Scientist: The binder covers a mostly looped surface of a thioredoxin-dependent peroxiredoxin, where exposed hydrophobic side chains lie among charged ones.

The target is: MTIPIGHSAPDFTLPDQDEQPFRLSDSAGKRLLLVFYPGDETPVCTRQLCDYRDGLDSFADLGVEVVGISRDDAESHRRFRERHQLPFTLLSDPDMSVADQYGCRGLLGMKRGVFLVDESGIVRYAHVEAVAAFRRRREELVEAIGSLE

The starting design, a 64-residue minibinder with three helices, is: SEAERLLEMLSEESLEKYNALESRMEMILEEMKRRGASQREIDREAERFRQRLRRFIRFLLANQ

In silico complex, binder last:
Amino acid sequence: MTIPIGHSAPDFTLPDQDEQPFRLSDSAGKRLLLVFYPGDETPVCTRQLCDYRDGLDSFADLGVEVVGISRDDAESHRRFRERHQLPFTLLSDPDMSVADQYGCRGLLGMKRGVFLVDESGIVRYAHVEAVAAFRRRREELVEAIGSLE
Amino acid sequence: SEAERLLEMLSEESLEKYNALESRMEMILEEMKRRGASQREIDREAERFRQRLRRFIRFLLANQ
């Protein structure tokens, strides 16, 4: 079940790539783009995150911080970030408990989903891909986020 | 995983078929839970579904 727009984003705490806790509710006052993706180094996930990296200034201009979430461990995330020069925090959800709260659990792995959580912790944009080869392009996200103002 | 990698190789049409089957399997598991099936029964059926999904991915790849 996908979280309805206008509802509070479920809170969570997950370790980041440096094994430090990231708690969603600690990000109050920031806009977050949560990006659930099937796994590090897969072709579609790499294209998606590199696209967002290439548009980092556009997200920053909108006051949006991008945070990725997958089942991979911190070591995998560090390698992925280094190899592709990704500036994003990457969080580890190995049992998919957080993905499940966001409707991103599948039988064979994590589904691809994108959620914008506003400064008050409210979901303002939500999309879960029905087709695993598809991903949200940065231009679509920048337009959608810009229209919320 | 190999399944995640293979899923990314599917055509749009094949992915739609895959997602339709996976959704039906998830609905069956939820119905089992609602009817009071044991966790052991649910886990067993989920593993059978995963195996069938893996075979279905290979079938779809071979026919696209």
């Amino acid at each position: 079940m996908t979280i309805p727009i206008g509802h509070s984003a479920p809170d969570f705490t997950l370790p980041d790539q440096d094994e430090q806790p990231f708690r969603l509710s600690d990000s109050a006052g920031k806009r977050l783009l949560l990006v659930f993706y099937p796994g590090d180094e897969t072709p579609v996930c790499t294209r998606q995150l590199c696209d967002y990296r290439d548009g980092l200034d556009s997200f920053a201009d909108l006051g949006v911080e991008v945070v990725g979430i997958s089942r991979d461990d911190a070591e995998s995330h560090r390698r992925f970030r280094e190899r592709h020069q990704l500036p994003f925090t990457l969080l580890s959800d190995p049992d998919m408990s957080v993905a499940d709260q966001y409707g991103c659990r599948g039988l064979l792995g994590m589904k691809r989903g994108v959620f914008l959580v506003d400064e008050s912790g409210i979901v303002r944009y939500a999309h879960v891909e029905a087709v695993a080869a598809f991903r949200r392009r940065r231009e679509e996200l920048v337009e959608a986020i810009g229209s919320l103002e | 995983s190999e399944a995640e990698r293979l899923l990314e190789m599917l055509s749009e049409e094949s992915l739609e078929k895959y997602n339709a089957l996976e959704s039906r399997m998830e609905m069956i598991l939820e119905e089992m839970k609602r009817r009071g099936a044991s966790q052991r029964e649910i886990d067993r059926e989920a593993e059978r579904f995963r195996q069938r999904l893996r075979r279905f991915i290979r079938f779809l790849l071979a026919n696209q």

Colleague: The structures and binding effects are all predictions rather than measurements, and they may be mistaken.

Scientist: In helix 2, binder E26 touches target L107 and forms a salt bridge with K111. Is E26→N an improvement over the starting design?

Colleague: No, it's predicted to be on par, so E26 stays. Asparagine loses the bridge and only grazes L107, which suggests the charge pair adds little.

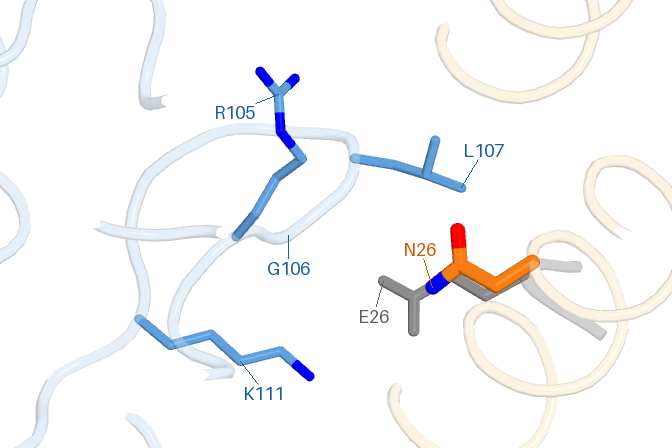
E26→N is shown near target L107 and K111, with the old side chain gray, the new one orange and target residues blue. Here and below, any dashes link polar atoms that lie close in one sampled model; the text counts only contacts that most of the models share.

Scientist: Binder M25 also rests on target L107. Does M25→F impair binding?

Colleague: No, predicted binding is left intact, and the running best is unchanged. Phenylalanine covers the same leucine, so either hydrophobic side chain seems to serve.

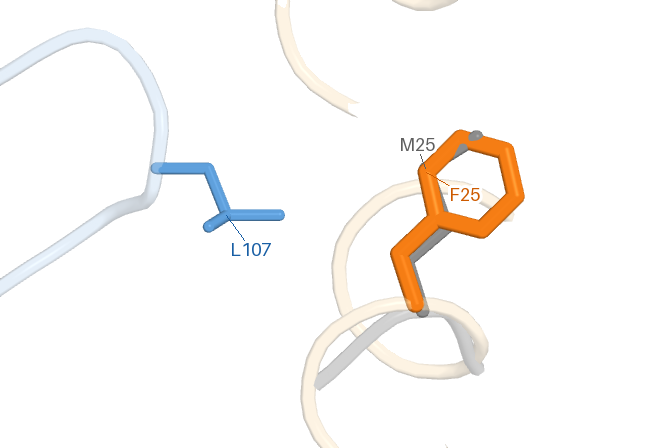
M25→F is shown beside target L107.

Scientist: Binder L7, in helix 1, has no steady target contact. Does L7→I weaken or strengthen the association?

Colleague: Neither, in the prediction, so it isn't kept. Isoleucine brushes target L108 and A132, probably too lightly to matter.

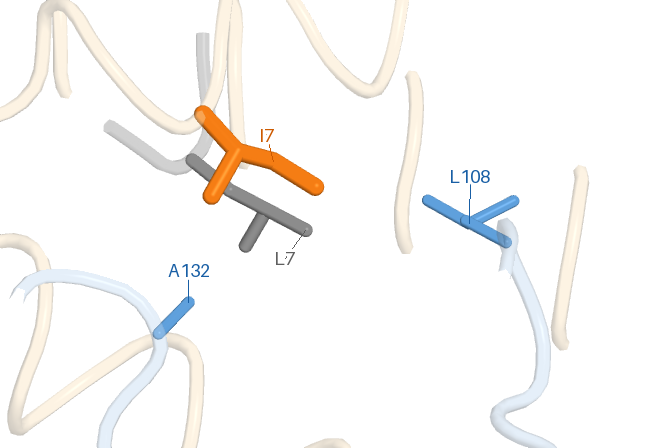
L7→I is shown with target L108 and A132.

Scientist: Binder E12 touches target F134. In helix 3, L53 meets target L107 and L108, and R54 meets L108. Is E12→K + L53→I + R54→N an improvement over the running best?

Colleague: No, it's a large predicted step backward. No reliable bound arrangement emerges, and the blame can't be assigned to any one mutation.

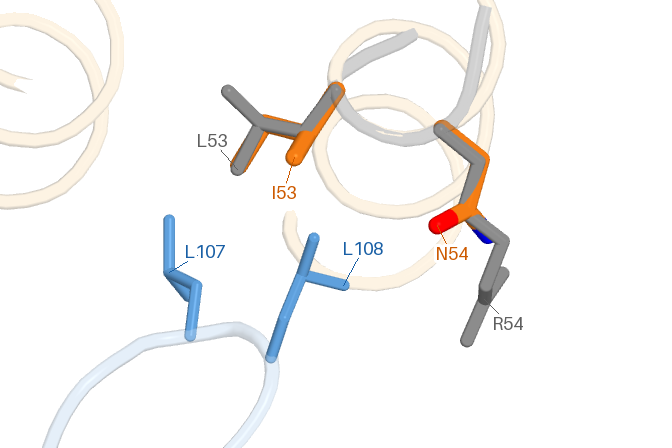
L53→I + R54→N is overlaid on the earlier design's pose, beside target L107 and L108.

Scientist: Binder E22 and R50 both hydrogen-bond to the backbone of target L107 and, like L53, lie against that residue. Does E22→F + R50→V + L53→W impair binding?

Colleague: Yes, predicted binding is severely impaired, and the binder's placement becomes uncertain. Phenylalanine and valine side chains cannot make those bonds, and tryptophan may crowd the loop, but these effects aren't separated.

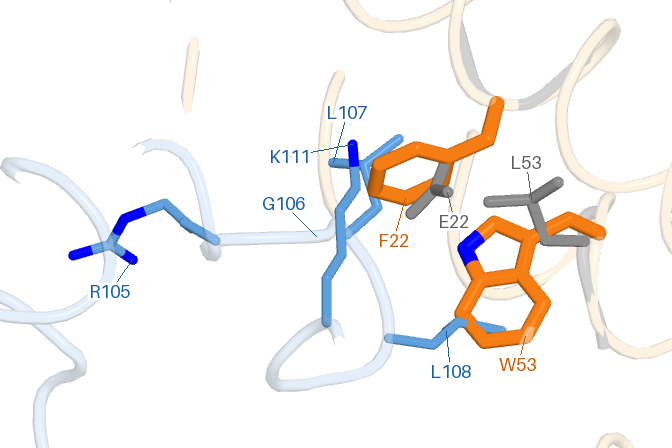
E22→F + L53→W is overlaid on the earlier design's pose, near target L107, L108 and K111.

Scientist: In helix 2, binder N19 hydrogen-bonds to the backbone of target A130. Does N19→F weaken or strengthen the association?

Colleague: It's predicted to weaken it. There is no dependable pose to inspect, but a plausible cause is that the ring cannot replace the amide's hydrogen bond.

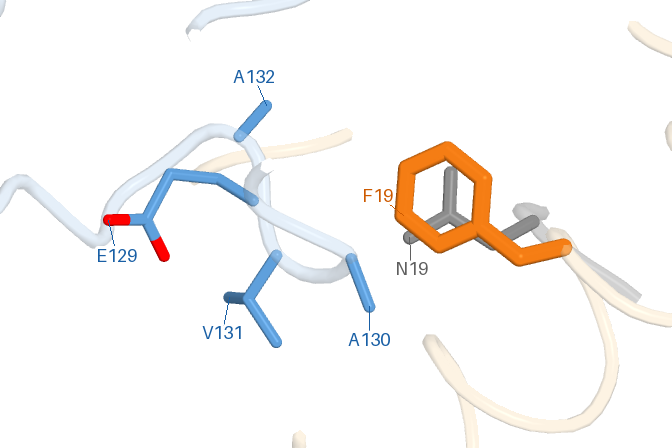
N19→F is shown with target E129 through A132.

Scientist: Binder A3, early in helix 1, sits against target L108. Is A3→G an improvement over the running best?

Colleague: No, it's a predicted step backward, with no clear docking position. Glycine removes the methyl group that meets L108 and may also loosen the helix.

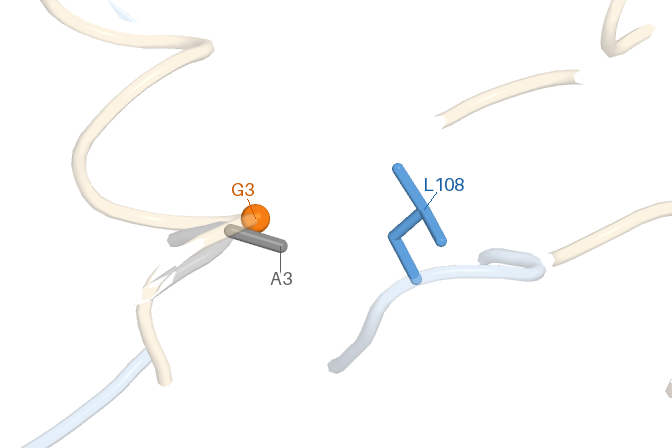
A3→G is shown beside target L108.

Scientist: Binder L15, in helix 2, contacts target V131 and A133, while L7 lacks a steady partner and M25 touches target L107. Does L7→I + L15→Q + M25→F impair binding?

Colleague: No, it improves predicted binding, and all three mutations enter the running best. Q15 lies along target V131 to A133 and hydrogen-bonds to the backbone of A132 and A133. I7 and F25 behave as they do singly, and binder E4 gains contacts with target G109 and M110. Glutamine's pairing with exposed backbone is a likely explanation, though this round doesn't isolate it.

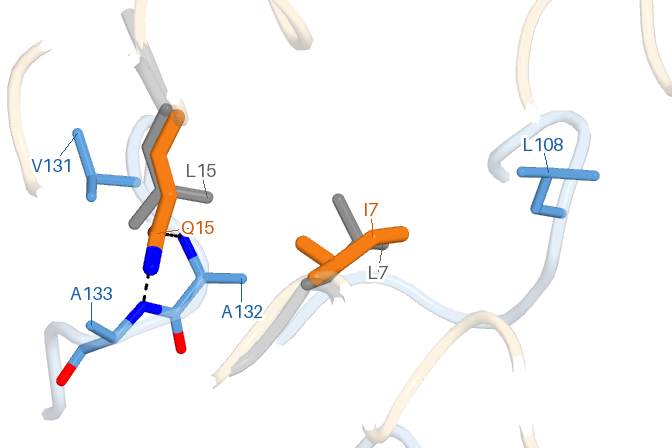
L15→Q + L7→I is shown with target L108, V131, A132 and A133.

Scientist: Binder F25 now rests on target L107. Does F25→N weaken or strengthen the association?

Colleague: It weakens it in the prediction. Asparagine hardly reaches L107. Since methionine and phenylalanine fare alike, the position seems to want a sizeable hydrophobic group.

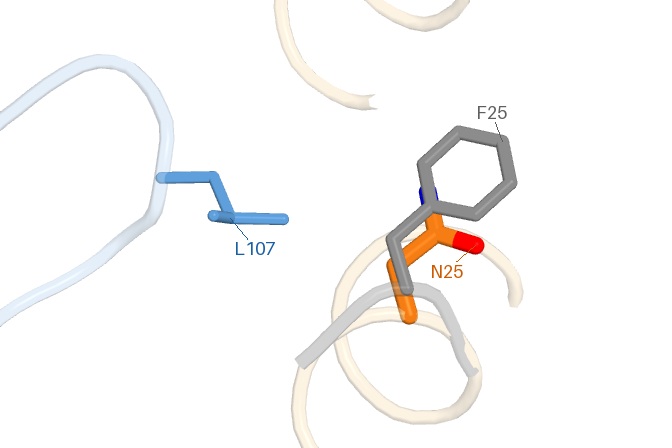
F25→N is shown beside target L107.

Scientist: Binder E12, near the start of helix 2, leans on target F134. Is E12→P an improvement over the running best?

Colleague: Yes, a predicted improvement, and it's carried forward. Proline only skims target V131 and F134, while binder Q15 loses its contacts with A133 and E26 loses its salt bridge. The contacts don't explain the gain; perhaps proline's rigid ring steadies the beginning of the helix.

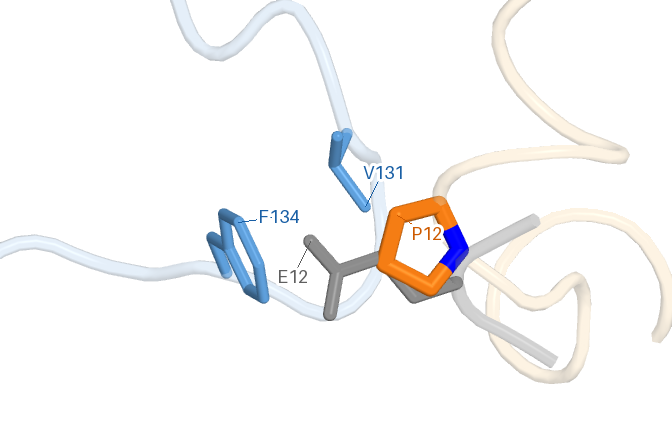
E12→P is shown with target V131 and F134.

Scientist: In helix 1, binder E8 hydrogen-bonds to target T42 and the V44 backbone, touches V44 and A132, and pairs with the charge of R112. Does E8→W impair binding?

Colleague: Yes, predicted binding is impaired. Tryptophan lies against target P38, V44 and A132, but the polar links vanish, as does binder E4's bond to M110. Extra bulk apparently can't replace a well-matched carboxylate.

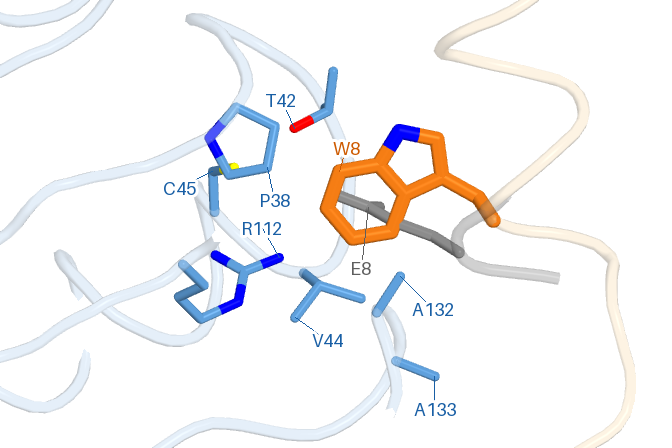
E8→W is shown among target P38, T42, V44, R112 and A132.

Scientist: One helical turn away, binder E4 touches target P38 and G109, forms a salt bridge with R71 and hydrogen-bonds to the M110 backbone. Does E4→A weaken or strengthen the association?

Colleague: It's predicted to strengthen it greatly, and A4 joins the running best. Alanine just grazes target P38 and T42, while binder I7 settles against A132. A small side chain may let the helix seat better, or avoid the cost of stripping water from a charge. The contacts alone don't account for so large a gain.

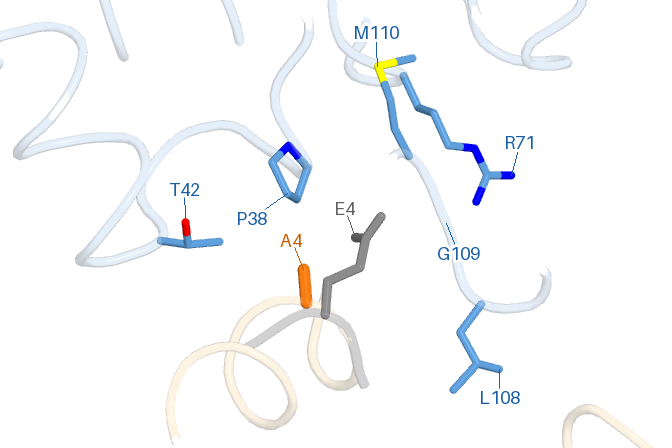
E4→A is shown with target P38, T42, R71, G109 and M110.

Scientist: Binder N19 still bonds to the backbone of target A130. Is N19→D an improvement over the running best?

Colleague: No, it's a predicted step backward. Aspartate loses the bond and scarcely meets A130. Like phenylalanine, it has no side-chain donor for a backbone carbonyl, which could explain both results.

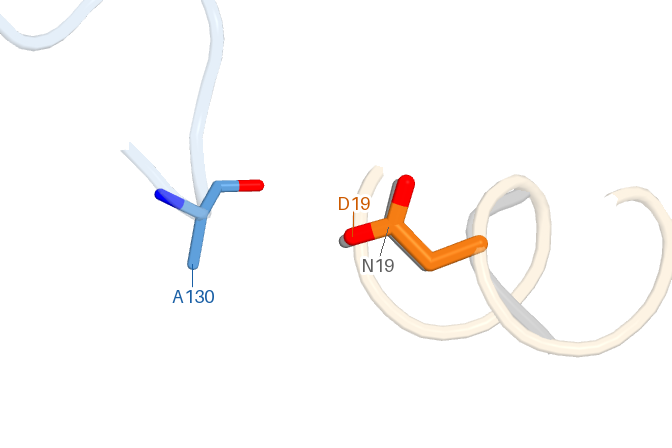
N19→D is shown beside target A130.

Scientist: Binder I7 touches target L108 and A132, Q15 touches V131 and bonds to the A132 backbone, and E26 touches L107. Does I7→F + Q15→L + E26→L impair binding?

Colleague: Yes, predicted binding is badly impaired. F7 keeps only target L108, L15 meets V131 and A132 without the hydrogen bond, and L26 stays on L107. Binder E8 also loses touch with A132. A poorer fit around that alanine is plausible, but no single mutation can be blamed.

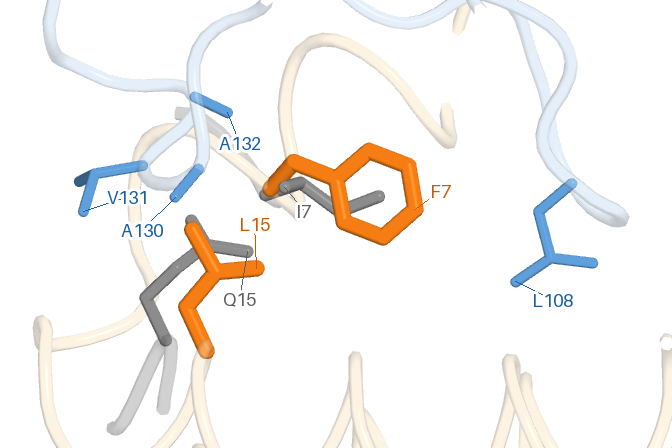
Q15→L + I7→F is shown with target L108, A130, V131 and A132.

Scientist: Take binder Q15 alone, with its V131 contact and its bond to target A132. Does Q15→R weaken or strengthen the association?

Colleague: It sharply weakens the predicted association. Arginine touches target V131 and A132 but bonds to the A130 backbone instead. Glutamine's length and neutral amide probably suit this spot better than a long, charged donor.

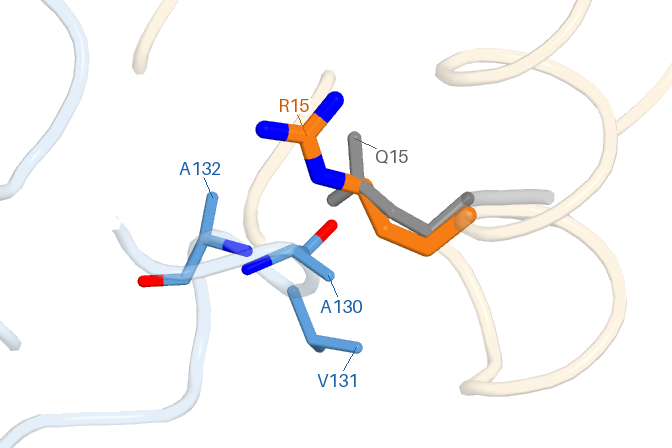
Q15→R is shown with target A130, V131 and A132.

Scientist: In helix 3, binder L53 nestles against target L107 and L108. Is L53→W an improvement over the running best?

Colleague: No, it's a large predicted step backward. Tryptophan makes no lasting target contact, binder A3 and R54 lose L108, and R50 loses its bond to L107. The big ring likely distorts the cradle around both leucines, and may contribute to the earlier triple mutant's decline.

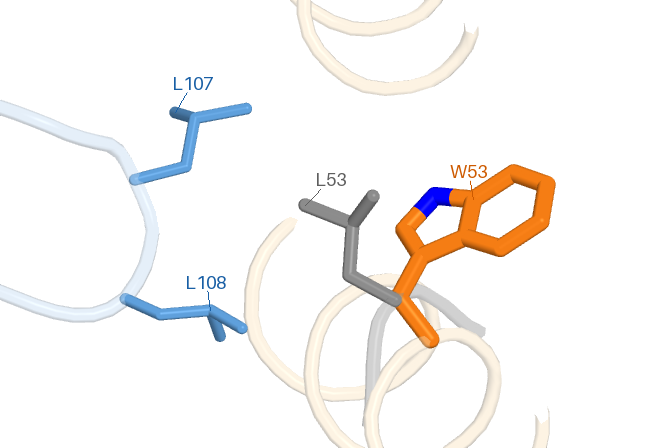
L53→W is shown beside target L107 and L108.

Scientist: Which design comes out best overall?

Colleague: The one carrying E4→A + L7→I + E12→P + L15→Q + M25→F. It's predicted to bind far better than the start, with a confidently modelled interface.

Its sequence is: SEAARLIEMLSPESQEKYNALESRFEMILEEMKRRGASQREIDREAERFRQRLRRFIRFLLANQ

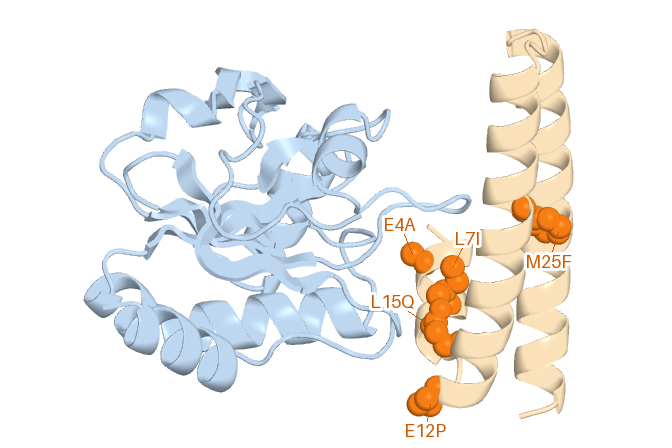
The final complex shows the target in pale blue and the binder in pale orange, with side chains that differ from the start as orange spheres.

Scientist: So what does this target want from a binder?

Colleague: The predictions favor a snug cradle around target L107 and L108, built from binder A3, I7, Y18, L53 and R54, with E22 and R50 bonding to the L107 backbone. They also favor well-placed polar groups: amides at binder positions 15 and 19 for the backbone of target A132 and A130, and glutamate at 8 for target T42, V44 and R112.

Around that core, they favor alanine at binder position 4, proline at 12 and a sizeable hydrophobic residue at 25, although F25 isn't a steady contact in the final complex. Salt bridges from positions 4 and 26 appear dispensable. The predictions argue against glycine at 3, tryptophan at 8 or 53, arginine at 15, asparagine at 25, and giving up the hydrogen-bond donor at 19.